Side-chain replacements in a minibinder against NrdH-redoxin

The target is NrdH-redoxin from Micrococcales: MSSPRVVLYGRVGCHLCVEARAVVADVCARTGTEWTEVDVDDAPPAGGRDLLEEYGELVPVVEVDGVRHAWWHVDGEALRRALVGR

The starting design is a 92-residue minibinder: SEESEDEFVEAVVKFLAQNKNLIEQILNSEDDSEDIKEVVEEMEQIMSPEVSKREKKRLIKEVLEFLEKHADNNPLLQRLMKELIKIFKKFQ

Modelled complex:
């Protein structure tokens, strides 16, 4: 099982994260793409990254294949294009 | 990038300054809640040259969170949110 292509970084109590999660879930389901969500407050540093410092003020953040795709507002069509245009 | 985020902030400031009539309509609407007064004050602060870009980013996020929560019931807030999303699409 490979790592999911899409990671949504969020935190508890983040209203914008609710909307971003809905968009990511829908687009990923429609494109057959695996995704996961990471809580920036609970995740240990990964690969030398401090996620709270990097993304804490920017959540929700969507990464596609390890590259930041969007923050705060996620456009579903733009995400779909990023996933299928590869 | 930080440059794209700064350009985004400046685009939002320009939009709000060009649409003060919409902000006034929102303030004077039948929705007379304290939350409306607060979000209008935040938009005024976003337009202020005395407010730092970092603080403007925080305020823009608060305005967007408010709109995502409340716009379904207020056509003026729906208009504002749609315009802000157009700006997001340009800078994402």
């Amino acid at each position: 099982m490979s790592s999911p292509r899409v990671v949504l970084y969020g935190r508890v109590g983040c209203h914008l994260c609710v909307e971003a999660r809905a968009v990511v879930a829908d687009v990923c389901a429609r494109t057959g793409t695996e995704w996961t969500e990471v809580d920036v407050d609970d995740a240990p540093p990964a690969g030398g990254r401090d996620l709270l410092e990097e993304y804490g003020e920017l959540v929700p953040v969507v990464e596609v294949d390890g590259v930041r795709h969007a923050w705060w507002h996620v456009d579903g069509e733009a995400l779909r294009r990023a996933l299928v245009g590869r | 990038s930080e440059e794209s985020e700064d350009e985004f902030v400046e685009a939002v400031v320009k939009f709000l300054a060009q649409n003060k009539n919409l902000i006034e309509q929102i303030l004077n609407s039948e929705d007379d809640s304290e939350d409306i007064k607060e979000v209008v004050e935040e938009m005024e602060q976003i337009m202020s040259p005395e407010v730092s870009k970092r603080e403007k980013k925080r305020l823009i996020k608060e305005v967007l969170e408010f709109l995502e929560k409340h716009a379904d019931n207020n056509p003026l807030l729906q208009r504002l949110m749609k315009e802000l999303i157009k700006i997001f699409k340009k800078f994402q």

The site combines a helix bearing the target's His15, Leu16 and Glu19, a stretch from Glu53 to Val59, and a strand and loop running from Arg68 through Trp71 and Trp72 to Asp75. The binder meets it with helices 1, 3 and 4 and its C-terminal residue. All structures here are modelled, so every effect on binding is a prediction rather than a measurement. Each step modifies the baseline, the best design so far, and is compared with it.

1. F8S/M81Y replaces Phe8 in the binder's helix 1, which lies against the target's Trp71 and Trp72, and Met81 in helix 4, which has no steady target contact. The variant ranks lower and is set aside. It cannot be placed on the target with confidence, so the contacts offer no explanation.

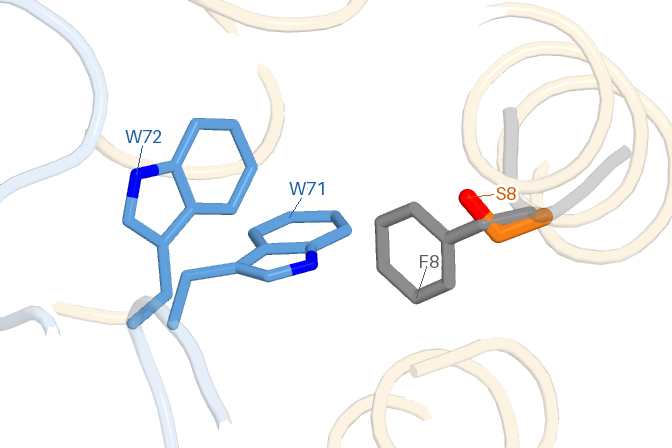
F8S laid onto the baseline's pose beside the target's Trp71 and Trp72, with the old side chain gray, the new one orange and the target's residues blue. Only one of the repeated predictions is pictured each time, with dashes for its possible hydrogen bonds; the text follows the consensus of the predictions, so the two can differ.

2. K61H/F88V changes Lys61 in helix 3, which touches the target's Leu16 and Trp72 and hydrogen-bonds to its Val59 backbone, and Phe88 in helix 4, which rests on the target's Trp71 and Trp72. The pair comes out far ahead in the prediction and becomes the baseline. Both new residues keep those contacts, and the binder's Lys57 and Leu64 now reach the target's Trp72, although Glu5 loses its salt bridge to the target's Arg68. Shorter side chains may let the helices settle closer, but the credit cannot be divided.

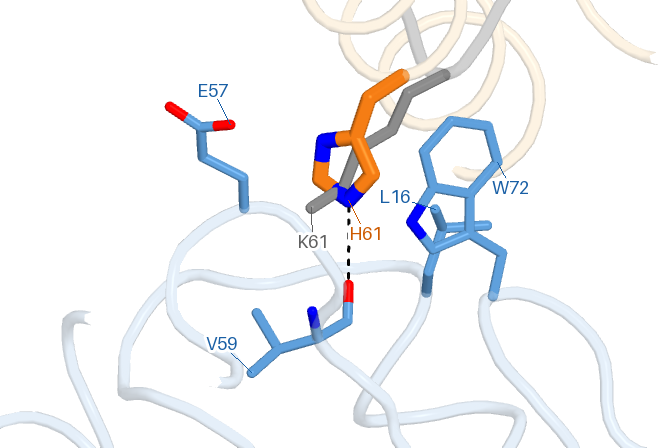
K61H among the target's Leu16, Glu57, Val59 and Trp72.

3. E65D/V88Q shortens Glu65 in helix 3, which hydrogen-bonds to the backbone of the target's His15 and Leu16, and puts an amide where Val88 meets the target's Trp71 and Trp72. This design ranks far worse and is dropped. Asp65 keeps the backbone bonds and adds a hydrogen bond to the target's His15, while Gln88 trades packing for bonds to the backbone of the target's Trp71 and His73. Those bonds may be poor compensation for lost nonpolar contact.

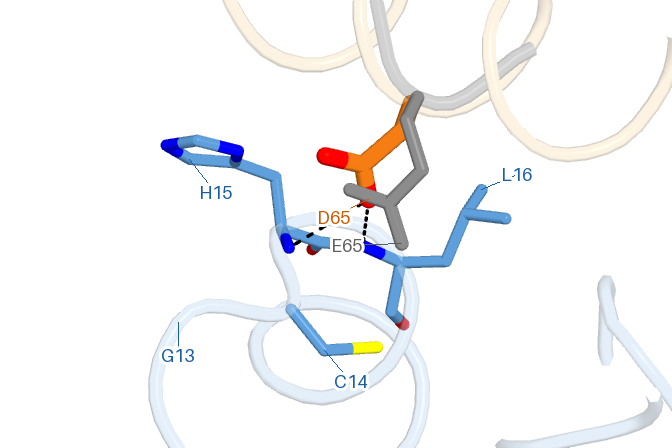
E65D beside the target's Gly13, Cys14, His15 and Leu16.

4. E10K/E65D again shortens the acid facing the target's His15 and Leu16, and reverses the charge of Glu10, a helix 1 residue without steady target contact. The variant ranks higher, and both replacements are kept. Lys10 stays out of the interface, while Asp65 again gains the bond to the target's His15. That bond is a plausible, though not isolated, source of the gain, and the comparison suggests that V88Q was the liability in step 3.

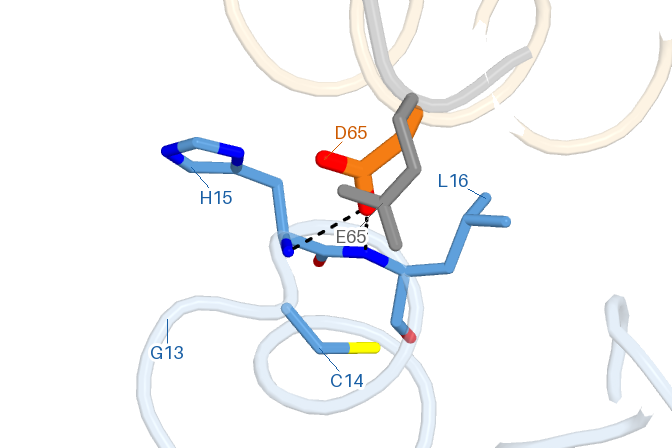
E65D with the target's Gly13 through Leu16.

5. E24K reverses another helix 1 charge with no lasting partner on the target. The ranking is about the same, so the baseline stands. Lys24 finds no partner either, which probably explains the indifference.

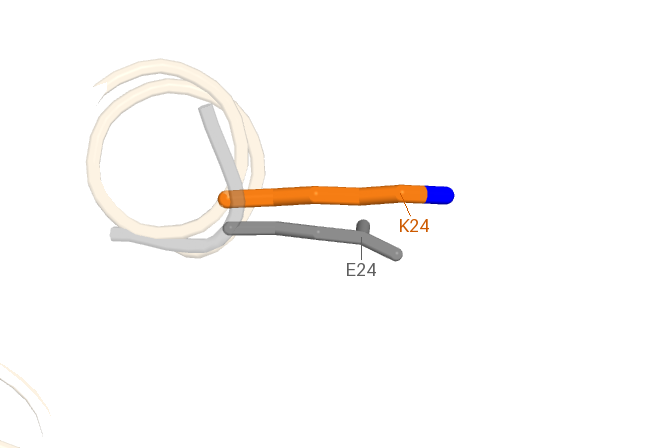
E24K, with no target residue near enough to draw.

6. E44K/L64M alters Glu44 in helix 2, outside the interface, and Leu64 in helix 3, which touches the target's Leu16 and Trp72. The pair is predicted to be harmless but is not adopted. Lys44 makes no steady contact, and Met64 keeps leucine's partners, apparently serving as an equivalent nonpolar filler.

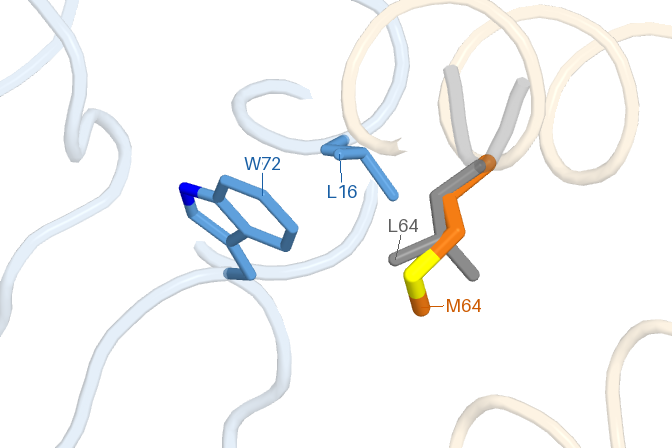
L64M beside the target's Leu16 and Trp72.

7. F8E/K57Q/E68Q/I85Y spans three helices. Phe8 touches the target's Trp71 and Trp72, Lys57 its Trp72, Glu68 its His15, Leu16 and Glu19, and Ile85 its His73. The variant comes out far behind and is discarded. No reliable pose emerges; an acid beside the tryptophans or a bulky ring at position 85 might be responsible, but the causes cannot be separated.

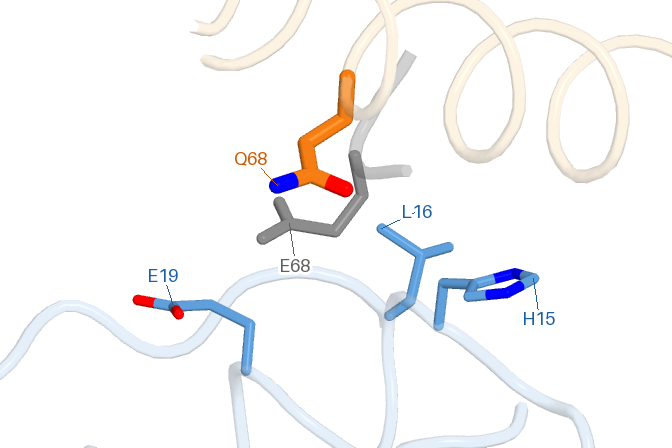
E68Q laid onto the baseline's pose, near the target's His15, Leu16 and Glu19.

8. L64F places an aromatic ring where Leu64 meets the target's Leu16 and Trp72. It is predicted to be harmful, and leucine stays. Phe64 keeps both partners and reaches the target's His73, but the binder's Lys57 loses the target's Trp72. The rigid ring may crowd this part of the interface.

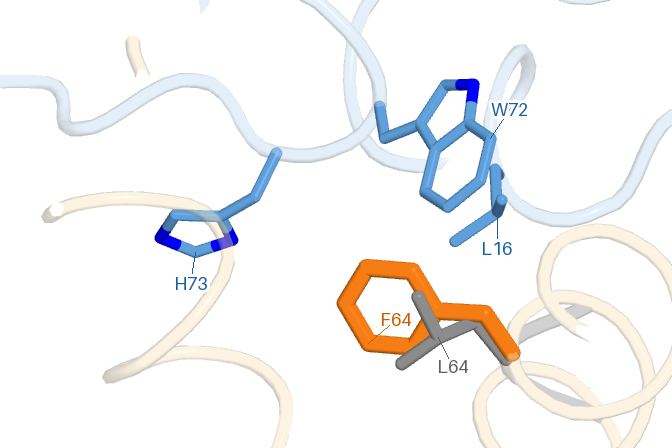
L64F with the target's Leu16, Trp72 and His73.

9. R54K/M81Y replaces Arg54 in helix 3, salt-bridged to the target's Glu57, and Met81, which still lacks a steady partner. The design ranks worse, leaving the baseline unchanged. Lys54 only grazes the target's Glu57, and Tyr81 only grazes its Leu16. The lost salt bridge may matter, though neither replacement is tested alone.

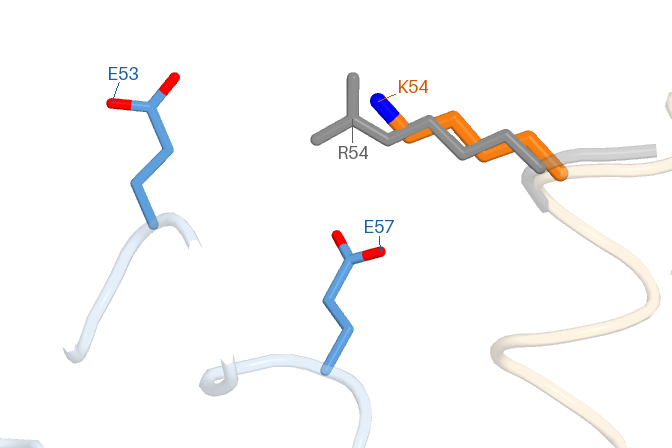
R54K opposite the target's Glu53 and Glu57.

10. F8S alone removes the ring lying on the target's Trp71 and Trp72. It comes out ahead and enters the baseline. Ser8 scarcely reaches either tryptophan, but the binder's Ser4 and Glu5 now lie against the target's Trp71, and Glu5 regains its salt bridge to the target's Arg68. A small residue may let the start of helix 1 approach more closely, outweighing some packing lost by the binder's His61 and Val88.

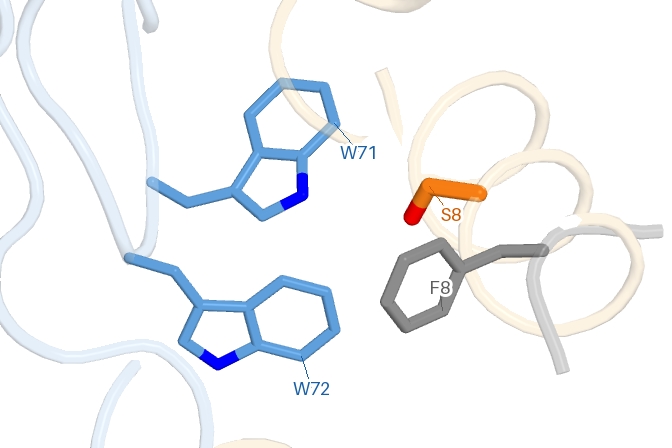
F8S next to the target's Trp71 and Trp72.

11. E5K/D65N replaces two binder acids: Glu5, which pairs with the target's Arg68 and touches its Leu58 and Trp71, and Asp65, which bonds to the target's His15 and Leu16. The variant ranks far lower and is rejected. Lys5 brings a positive charge near the target's Arg68, while Asn65 keeps the backbone bonds but loses the additional one to the target's His15. Repulsion and the missing bond could both contribute.

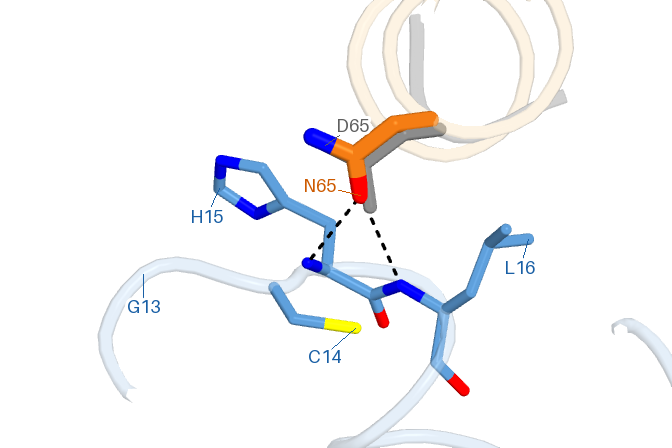
D65N beside the target's Gly13, Cys14, His15 and Leu16.

12. R54K/L64M changes Arg54, now salt-bridged to the target's Glu53 and Glu57, and Leu64, on the target's Leu16 and Trp72. The prediction is about level, and the baseline holds. Both new residues preserve these contacts, and the backbone of the binder's Ser1 bonds to the target's Arg68. Lysine seems adequate when the salt bridges survive.

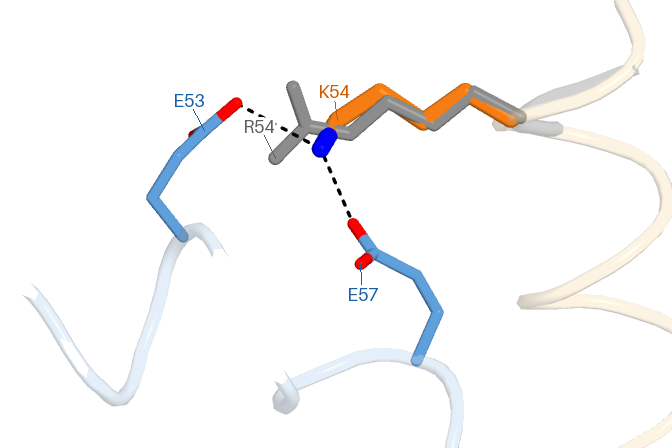
R54K with the target's Glu53 and Glu57.

13. L64M/E68L pairs the same replacement at the target's Leu16 and Trp72 with removal of Glu68, which touches the target's His15, Leu16 and like-charged Glu19. The design ranks about equally and is not retained. Met64 and Leu68 keep their predecessors' partners, so relieving the charge clash appears insufficient here.

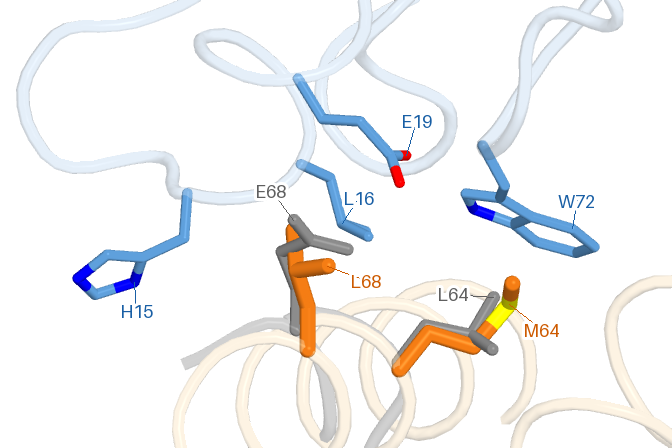
E68L and L64M among the target's His15, Leu16, Glu19 and Trp72.

14. D65Y/E68Q/K89E/Q92L alters Asp65 and Glu68, both facing the target's His15 and Leu16; Lys89 in helix 4, salt-bridged to the target's Asp75; and terminal Gln92, bonded to the backbone of the target's Trp71 and His73. The set is predicted to be very harmful and is abandoned. The complex cannot be modelled confidently. Disrupting several polar anchors at once is a likely cause, with no single replacement identifiable.

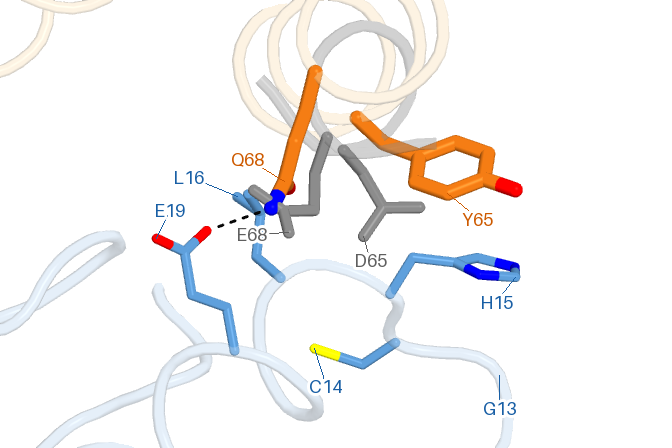
D65Y and E68Q laid onto the baseline's pose, near the target's Cys14, His15, Leu16 and Glu19.

15. V39L/R54K enlarges Val39 in helix 2, which has no steady target contact, and replaces the arginine paired with the target's Glu53 and Glu57. The ranking hardly moves, and neither is kept. Leu39 remains outside the interface, Lys54 holds both salt bridges, and the binder's Ser8 gains a hydrogen bond to the target's Trp71. Conserved charge pairing again seems sufficient.

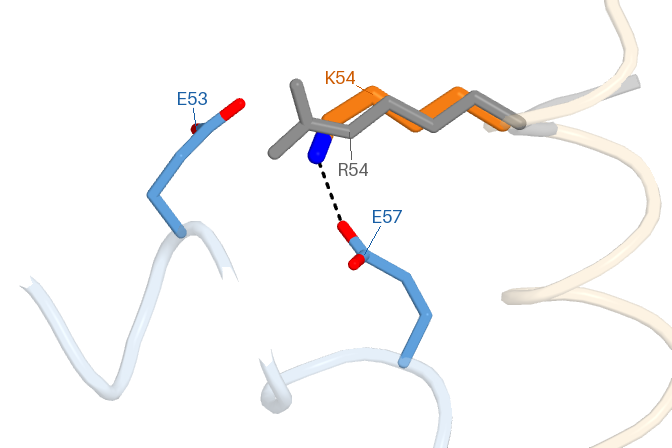
R54K facing the target's Glu53 and Glu57.

16. L64M by itself replaces the leucine touching the target's Leu16 and Trp72. It comes out level, so the baseline remains. Met64 contacts the same residues, supporting the inference that the two side chains are interchangeable here.

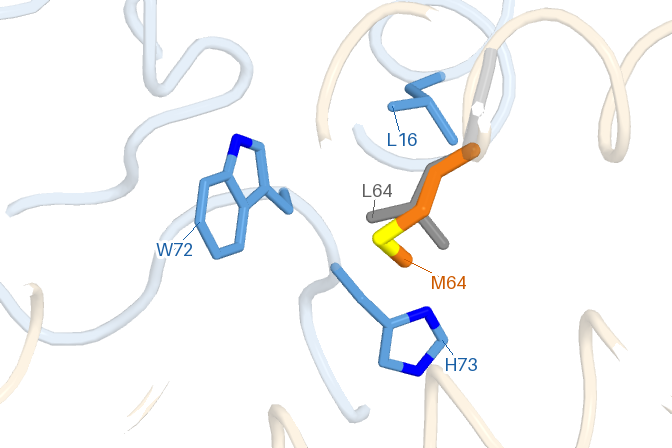
L64M near the target's Leu16, Trp72 and His73.

17. L64M/E68L/M81Y/I85V changes Leu64 and Glu68, which both rest on the target's Leu16, Met81, which just brushes it, and Ile85, which lies on the target's His73. The variant ranks better, and all four are carried forward. Met64, Leu68 and Val85 keep their partners, while Tyr81 covers the target's Leu16 and hydrogen-bonds to its Glu19. The binder's Ser8 gains a bond to the target's Trp71 as the binder's Gln92 loses one. Since L64M/E68L was neutral, the gain probably involves helix 4. Tyr81 featured in two lower-ranked designs and may need these new neighbours to fit.

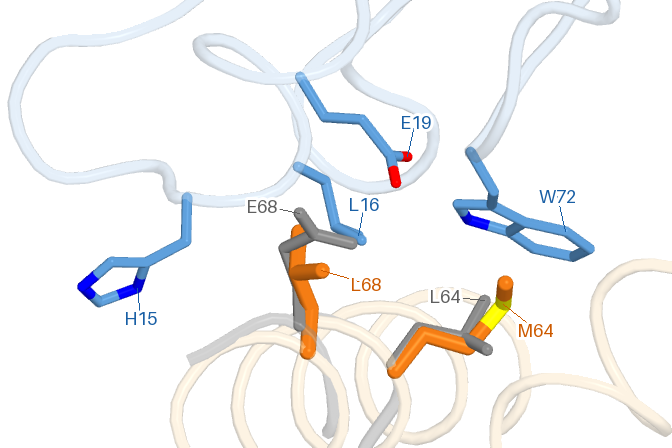
E68L and L64M with the target's His15, Leu16, Glu19 and Trp72.

18. E5D/S8K shortens Glu5, which contacts the target's Leu58, Arg68 and Trp71, and lengthens Ser8, which bonds to the target's Trp71. The pair is predicted to be neutral and is not taken up. Asp5 keeps the salt bridge, while Lys8 lies along both target tryptophans and bonds to the Trp71 backbone. Each seems to preserve its predecessor's polar role.

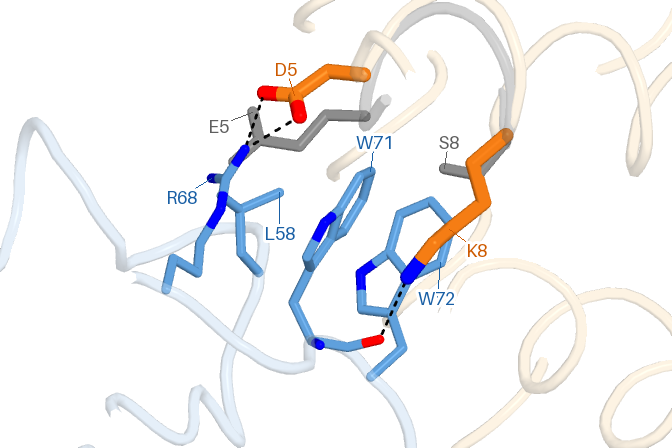
E5D and S8K beside the target's Leu58, Arg68, Trp71 and Trp72.

19. S8M/V9I replaces Ser8, hydrogen-bonded to the target's Trp71, and Val9, at the fringe of the target's Trp72. The design falls far behind in the prediction, and the baseline stays. Met8 touches both tryptophans without a hydrogen bond, and Ile9 makes no steady contact. The binder's His61 and Val88 gain packing, but its Arg54 loses the salt bridge to the target's Glu53, and its Glu5 and Arg58 also lose contacts. The binder may have shifted unfavorably, though the contacts do not fully explain so large a drop.

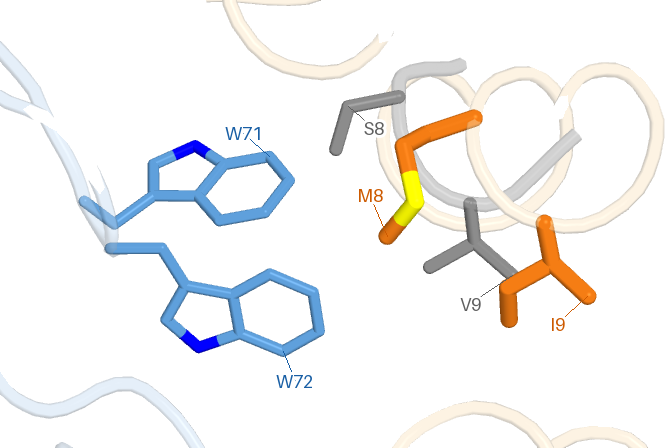
S8M and V9I next to the target's Trp71 and Trp72.

The best design comes from step 17, carries F8S/E10K/K61H/L64M/E65D/E68L/M81Y/I85V/F88V, and ranks far above the start, with a confidently predicted interface.

Its sequence is: SEESEDESVKAVVKFLAQNKNLIEQILNSEDDSEDIKEVVEEMEQIMSPEVSKREKKRLIHEVMDFLLKHADNNPLLQRLYKELVKIVKKFQ

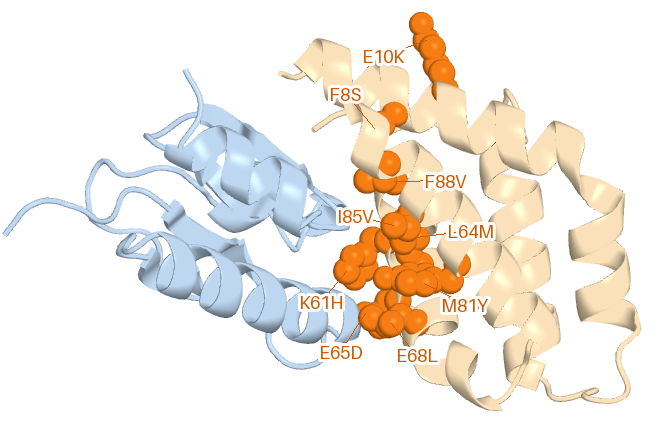
The final complex, with the target pale blue, the binder pale orange and the side chains that differ from the start as orange spheres.

The predictions favor moderately sized side chains around the target's Leu16, Trp72 and His73: leucine or methionine at binder position 64, and valine at 88 together with His61, which bonds to the target's Val59 backbone. Leu68, Tyr81 and Val85 are favored as a group, with the tyrosine reaching the target's Glu19. At binder position 8, serine ranks above phenylalanine, and a hydrogen-bonding lysine is tolerated alongside Asp5.

Around this core, the favored designs keep aspartate at 65 against the target's His15 and Leu16, an acid at 5 for its Arg68, a positive charge at 54 for its Glu53 and Glu57, and Lys89 and Gln92 near its Asp75. The predictions argue against phenylalanine at 64 and, on the evidence of combined replacements, against glutamine at 88, methionine or glutamate at 8, and removing or reversing the paired charges.